Nanobody swaps against a bacterial response regulatory domain-containing protein

The target was a bacterial response regulatory domain-containing protein, possibly a single domain of it: MSKIYTVLLVDDDPDYLFHVAFYLRKAGFEVIAVESQAEAEQVIAKMKPDIAIFDLMMESDDSGFILCYKLKRKYPEVPVILATAVSRETGITFGLSGGQDRDWIRADLYLEKGVRPEQMELEIRKLLKI

The starting nanobody, numbered sequentially along its chain, was: QVQLVESGGGSVQAGGSLRLSCAASGNISSIKTMGWFRQGPGKEREGVASILTSIDVTYYTDSVKGRFTISQDNAKNTIYLQMNSLKPEDTAMYFCAGSRYRTLSHPPPEEVDYWGRGTQVTVSS

This is the structural model for those sequences.
Amino acid sequence: MSKIYTVLLVDDDPDYLFHVAFYLRKAGFEVIAVESQAEAEQVIAKMKPDIAIFDLMMESDDSGFILCYKLKRKYPEVPVILATAVSRETGITFGLSGGQDRDWIRADLYLEKGVRPEQMELEIRKLLKI
Amino acid sequence: QVQLVESGGGSVQAGGSLRLSCAASGNISSIKTMGWFRQGPGKEREGVASILTSIDVTYYTDSVKGRFTISQDNAKNTIYLQMNSLKPEDTAMYFCAGSRYRTLSHPPPEEVDYWGRGTQVTVSS
């Protein structure tokens, strides 16, 4: 029996959440789709996903970084993709320039939200080594 | 086939409380998310609260946060909606919903596989 991998997908844009979850489910993944940091923290507290995809900026500028930190602290082996609507120059560095420990942001991949779902699937499979 | 049967609706004065129940029967093993939608007069059906039944993770729409609580009794295949501090704008037909998908927040109607018949909640001022 082949393993079914569980993706934790977190994004406050309901249309993005629906379309990416729909594609990944058709590709054979189990997807837990939630739209807030608070809901994602509930999931992390109660189960281990195989991979997580966090929107970088949700209710706050650093929601994705906080989720990455919390997930990695509890499950260091679980890969994390941080998805952003903005370029690396504007979206990735500003939350860290406040002098915080850089260990907080050890995501496995930073990815633009505008990529096609096919590219997202490819990156997920690379990180899961499948 | 799955059946969802709501109960507990009725009339109450503003500030009051009601508890809705939804019992699921039939081939329920495929249901991963259950929840409540409501439809007020002249309005579109909207999500109210939902629960991922396997891990007990919950979602609430903003207008009911702090007032409504969704919960479950897995032994009875039943979910509940405890509605406190009710307001006239909570007046609606409340529908139980079930989905094979684990989408908790703002589930689109396409992700709802099963609907109950609805139970009326009327809140008078």

Every structure and outcome here reflects a computed view of the interface, and none was measured in a laboratory.

1. The first design carried Thr58His in the nanobody's CDR2, where the threonine backbone hydrogen-bonded to target Gln42. Predicted binding was essentially unchanged, and the starting sequence remained the working design. Histidine made the same backbone bond, which probably explains why the side chain mattered little.

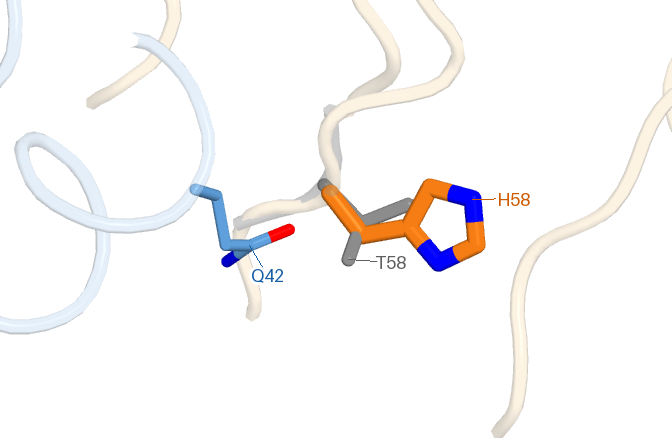
Thr58His is shown with the old side chain in gray, the new one in orange and target Gln42 in blue. Throughout, dashed lines are the polar contacts of just the one model drawn; only those that persist from model to model count as bonds in the text.

2. Ile55Ala shortened a CDR2 residue that rested against target Met47 and hydrogen-bonded through its backbone to target Lys46. The modelled interaction got much weaker, and the swap was dropped. The nanobody could no longer be placed reliably, so no new contacts could be read. Alanine likely offered too little nonpolar surface to cover the methionine.

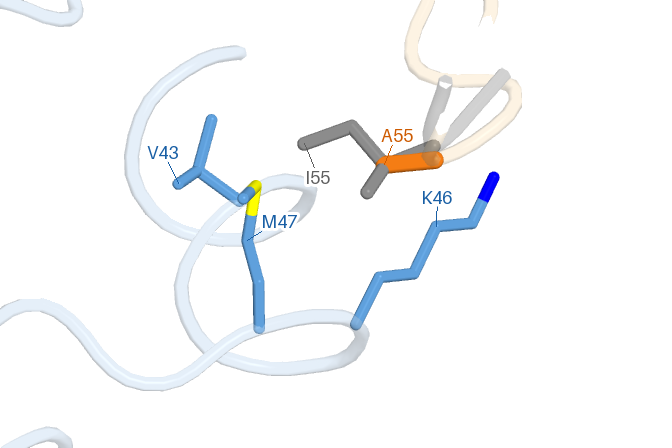
Ile55Ala is shown with target Val43, Lys46 and Met47.

3. Asp56Met replaced the neighboring aspartate, whose backbone also bonded to target Lys46. Predicted binding was weaker, so Asp56 stayed. The binding arrangement became uncertain, which a backbone contact alone does not explain. The aspartate may have supported the loop's shape or provided a favorable charge near the lysine.

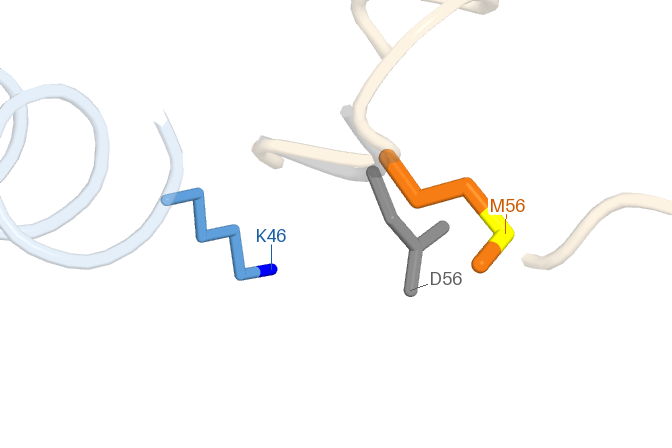
Asp56Met appears beside target Lys46.

4. In CDR3, Ser105Thr added a methyl group to a residue lying against target Glu35. This design gave a weaker modelled interaction and was set aside. No dependable placement emerged for it. One possibility is that a branched side chain fitted poorly where the loop ran close to the target.

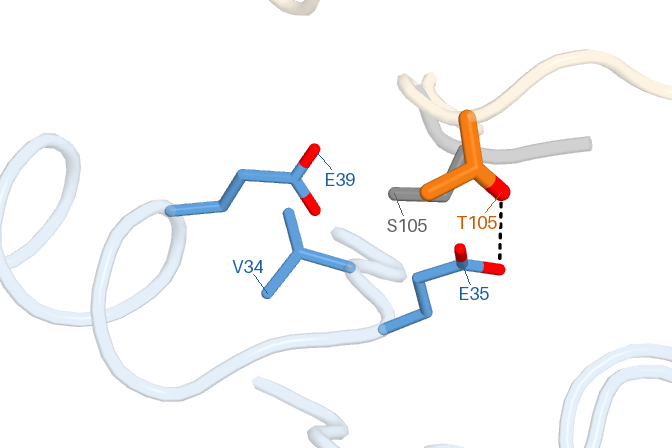
Ser105Thr is drawn with target Val34, Glu35 and Glu39.

5. Tyr101Phe removed the hydroxyl from a CDR3 ring that leaned on Arg25, in a target helix. Predicted binding held about level, and the working design kept its tyrosine. Phenylalanine met the arginine too, suggesting that the ring supplied the contact and the hydroxyl added little.

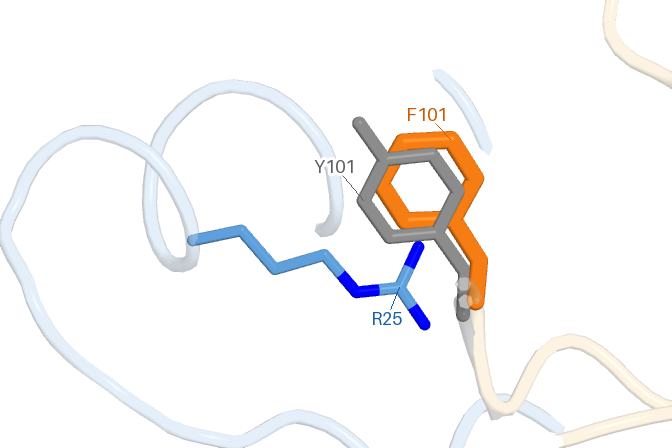
Tyr101Phe is shown next to target Arg25.

6. Pro107Ile changed a CDR3 residue that had no consistent contact with the target. The modelled interaction got stronger, and this became the working design. Isoleucine found no lasting partner on the target either, so the contacts do not explain the gain. Removing proline's backbone constraint may have let neighboring residues settle more favorably.

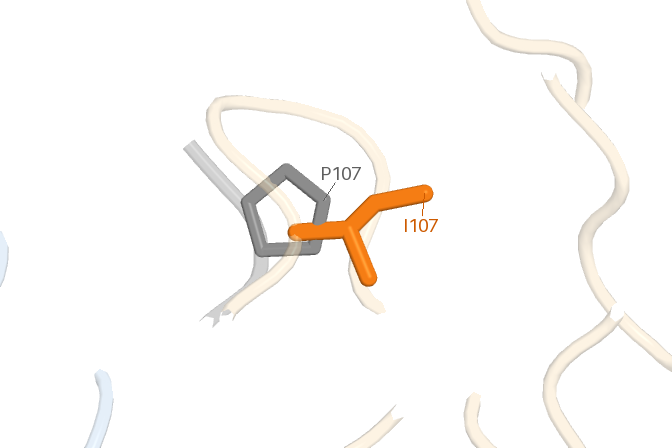
Pro107Ile is shown with no target residue near enough to draw.

7. Pro108Arg replaced the next proline, which sat against target Phe18. Predicted binding was stronger, and the swap joined Ile107 in the working design. Arginine kept the Phe18 contact and added a salt bridge to target Asp15. Elsewhere, nanobody Glu110 reached Phe18 and nanobody Ile55 settled against target Lys46, while the backbone bond from Thr58 to target Gln42 was lost. Arginine probably suited this helix because its long chain could lie along the aromatic ring while its positive tip met the acid.

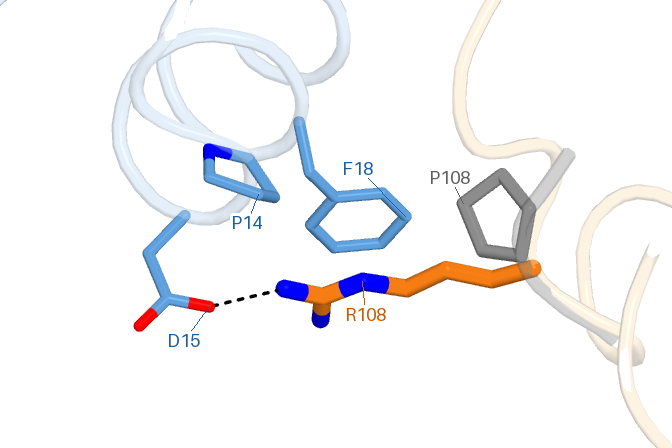
Pro108Arg appears with target Pro14, Asp15 and Phe18.

8. Ser54Asp put a negative charge at a CDR2 position that did not regularly touch the target. The result was a stronger modelled interaction, so Asp54 was carried forward with Ile107 and Arg108. The aspartate also lacked a steady contact, leaving the cause unclear. An effect on loop shape or a longer-range electrostatic attraction was possible.

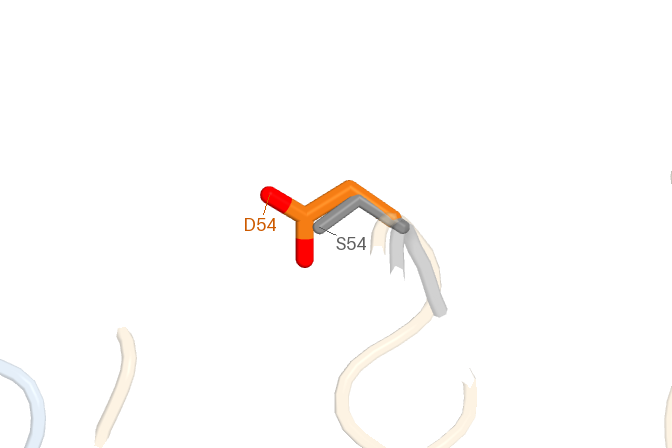
Ser54Asp is shown without target residues, as none lies close enough.

9. Arg108Glu reversed the charge of the residue that paired with target Asp15 and lay along target Phe18. Predicted binding weakened, and arginine was retained. Glutamate still touched Phe18, but the salt bridge was gone, as were the contacts of nanobody Ile55 with target Val43 and nanobody Ser105 with target Val34. Losing the charge pair was the likely cost, perhaps with some repulsion from Asp15.

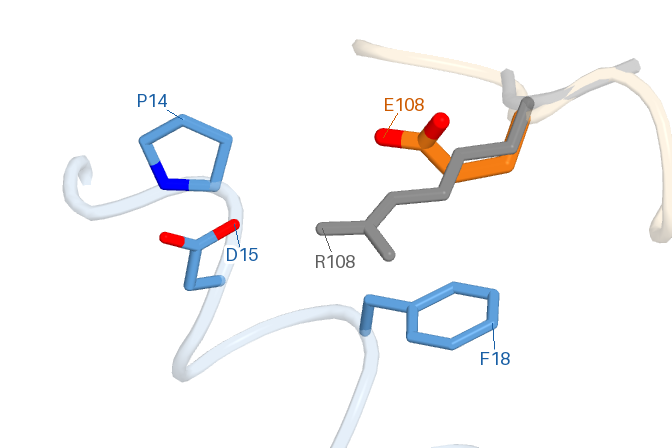
Arg108Glu is drawn alongside target Pro14, Asp15 and Phe18.

10. Ile55Arg introduced a long, charged side chain where isoleucine nestled among target Val43, Lys46 and Met47, with a backbone bond to Lys46. The modelled interaction became far weaker, and the working design stood. Arginine kept only the Met47 contact, and nanobody Leu104 came away from target Glu39. Taken with the alanine result, this suggested a need for nonpolar bulk of the appropriate shape. A positive charge beside Lys46 may have added a penalty.

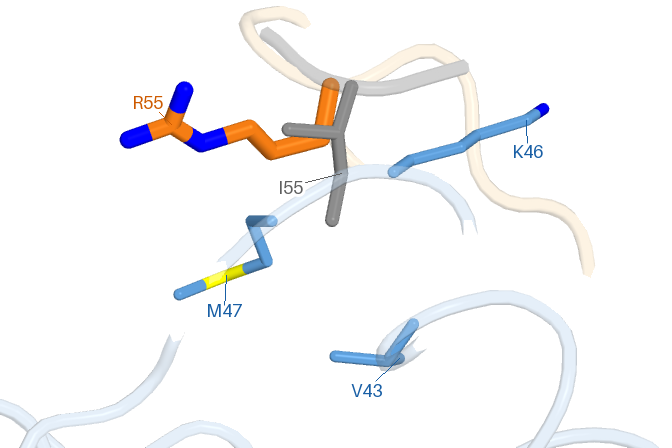
Ile55Arg is shown among target Val43, Lys46 and Met47.

11. Arg108Asn placed a shorter, neutral amide at the position contacting target Asp15 and Phe18. Predicted binding came out weaker, and the swap was not kept. Asparagine stayed against Phe18 but formed no salt bridge. Nanobody Glu110 lost Phe18, and nanobody Ser105 lost both its contact with target Val34 and its hydrogen bond to the target Glu35 backbone. Since a neutral residue also fell short, repulsion alone was unlikely to account for the glutamate result.

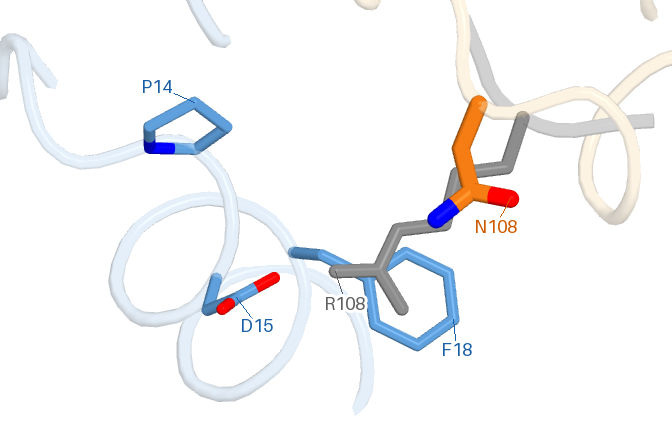
Arg108Asn appears near target Pro14, Asp15 and Phe18.

12. Val57Thr exchanged a methyl for a hydroxyl in CDR2, where valine rested on Gln42 and Val43 of a target helix. The modelled interaction got much weaker, so valine stayed. Threonine touched target Gln42 and Lys46 but no longer Val43. In CDR3, Arg102 and His106 gained backbone hydrogen bonds to target Arg25 and Glu35, respectively, while Ser105 lost its contact with target Val34 and its hydrogen bond to target Glu39. A polar group probably sat poorly against Val43, and the distant changes suggested that the wider interface had shifted.

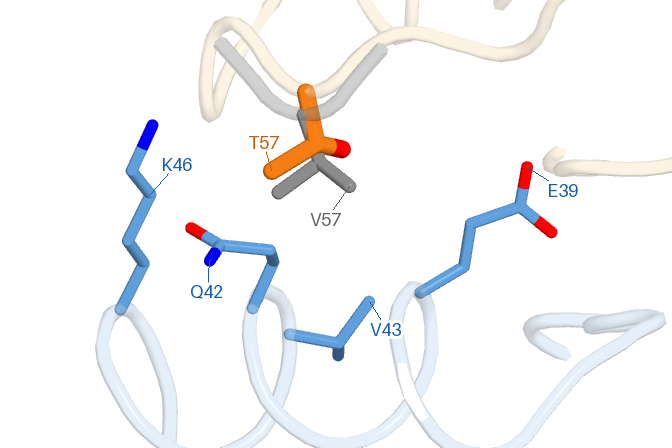
Val57Thr is drawn with target Glu39, Gln42, Val43 and Lys46.

13. Arg108Ser substituted a small polar residue for the arginine spanning target Asp15 and Phe18. This design had weaker predicted binding and was dropped. Serine only grazed Phe18 and made no salt bridge, and nanobody Glu110 again lost Phe18. Serine apparently lacked both the reach and the charge that this site favored.

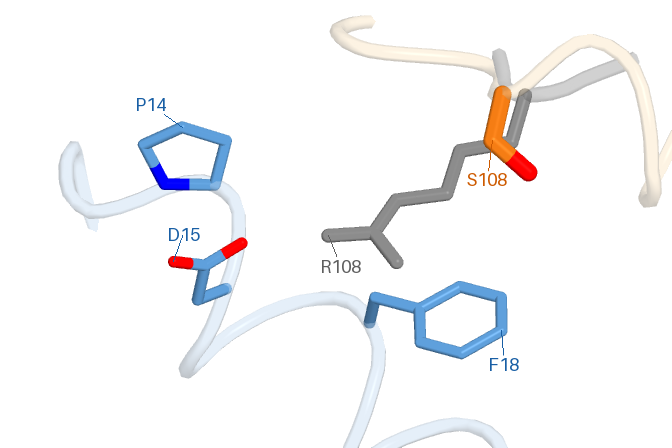
Arg108Ser is shown with target Pro14, Asp15 and Phe18.

14. Tyr101Ser removed the aromatic ring that lay against target Arg25. The modelled interaction weakened, and Tyr101 remained. Serine made only marginal contact with the arginine. Because phenylalanine had been tolerated, the ring's broad face was probably the useful feature.

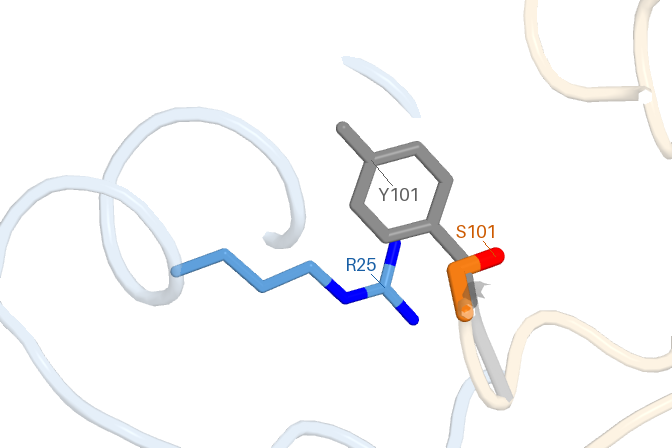
Tyr101Ser appears beside target Arg25.

15. His106Leu replaced a CDR3 histidine that touched target Pro14 and Glu35 and hydrogen-bonded to the latter. Predicted binding was far weaker, and the working design was left as it was. The complex was too uncertain to assign contacts to leucine. Its side chain cannot hydrogen-bond, so it may have left Glu35 without a polar partner.

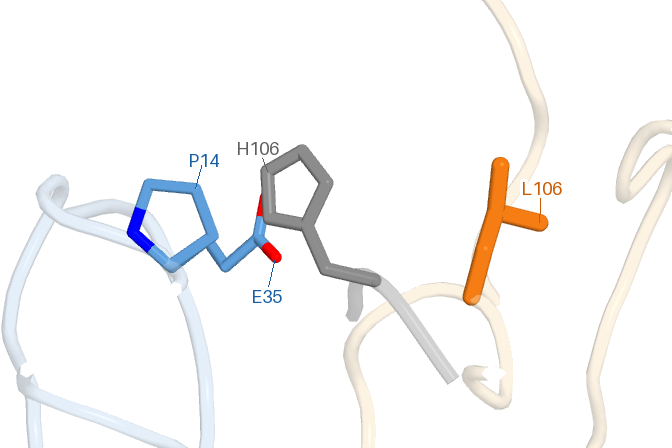
His106Leu is drawn with target Pro14 and Glu35.

The best design overall was Ser54Asp/Pro107Ile/Pro108Arg, with a confidently modelled interface and much stronger predicted binding than the start. Its sequence was: QVQLVESGGGSVQAGGSLRLSCAASGNISSIKTMGWFRQGPGKEREGVASILTDIDVTYYTDSVKGRFTISQDNAKNTIYLQMNSLKPEDTAMYFCAGSRYRTLSHIRPEEVDYWGRGTQVTVSS

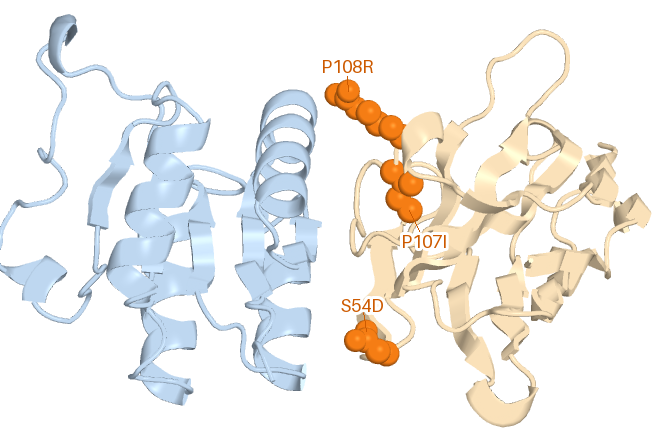
The whole final complex is shown with the target in pale blue, the nanobody in pale orange and the Ser54Asp/Pro107Ile/Pro108Arg side chains as orange spheres.

In CDR2, the predictions favored branched, nonpolar side chains at 55 and 57, covering the target stretch from Gln42 to Met47. In CDR3, they favored an aromatic ring at 101 against target Arg25, a small serine at 105, a hydrogen-bonding histidine at 106 facing target Glu35, and a long, positive residue at 108 reaching target Asp15 and Phe18. Nanobody Asp54, Asp56 and Ile107 were preferred for reasons the contacts did not reveal, while position 58 accepted histidine as readily as threonine.

The final model also paired the backbones of nanobody Arg102 and Leu104 with target Ala33, and engaged target Arg25 through a hydrogen bond from Thr103 and a salt bridge from Glu111. These positions were never varied, so their side-chain preferences remained untested.

The predictions argued most strongly against shrinking or charging Ile55, making Val57 polar, or replacing His106 with leucine. Smaller but clear losses in predicted binding followed removal of the ring at 101 or the positive charge at 108, as well as methionine at 56 and threonine at 105.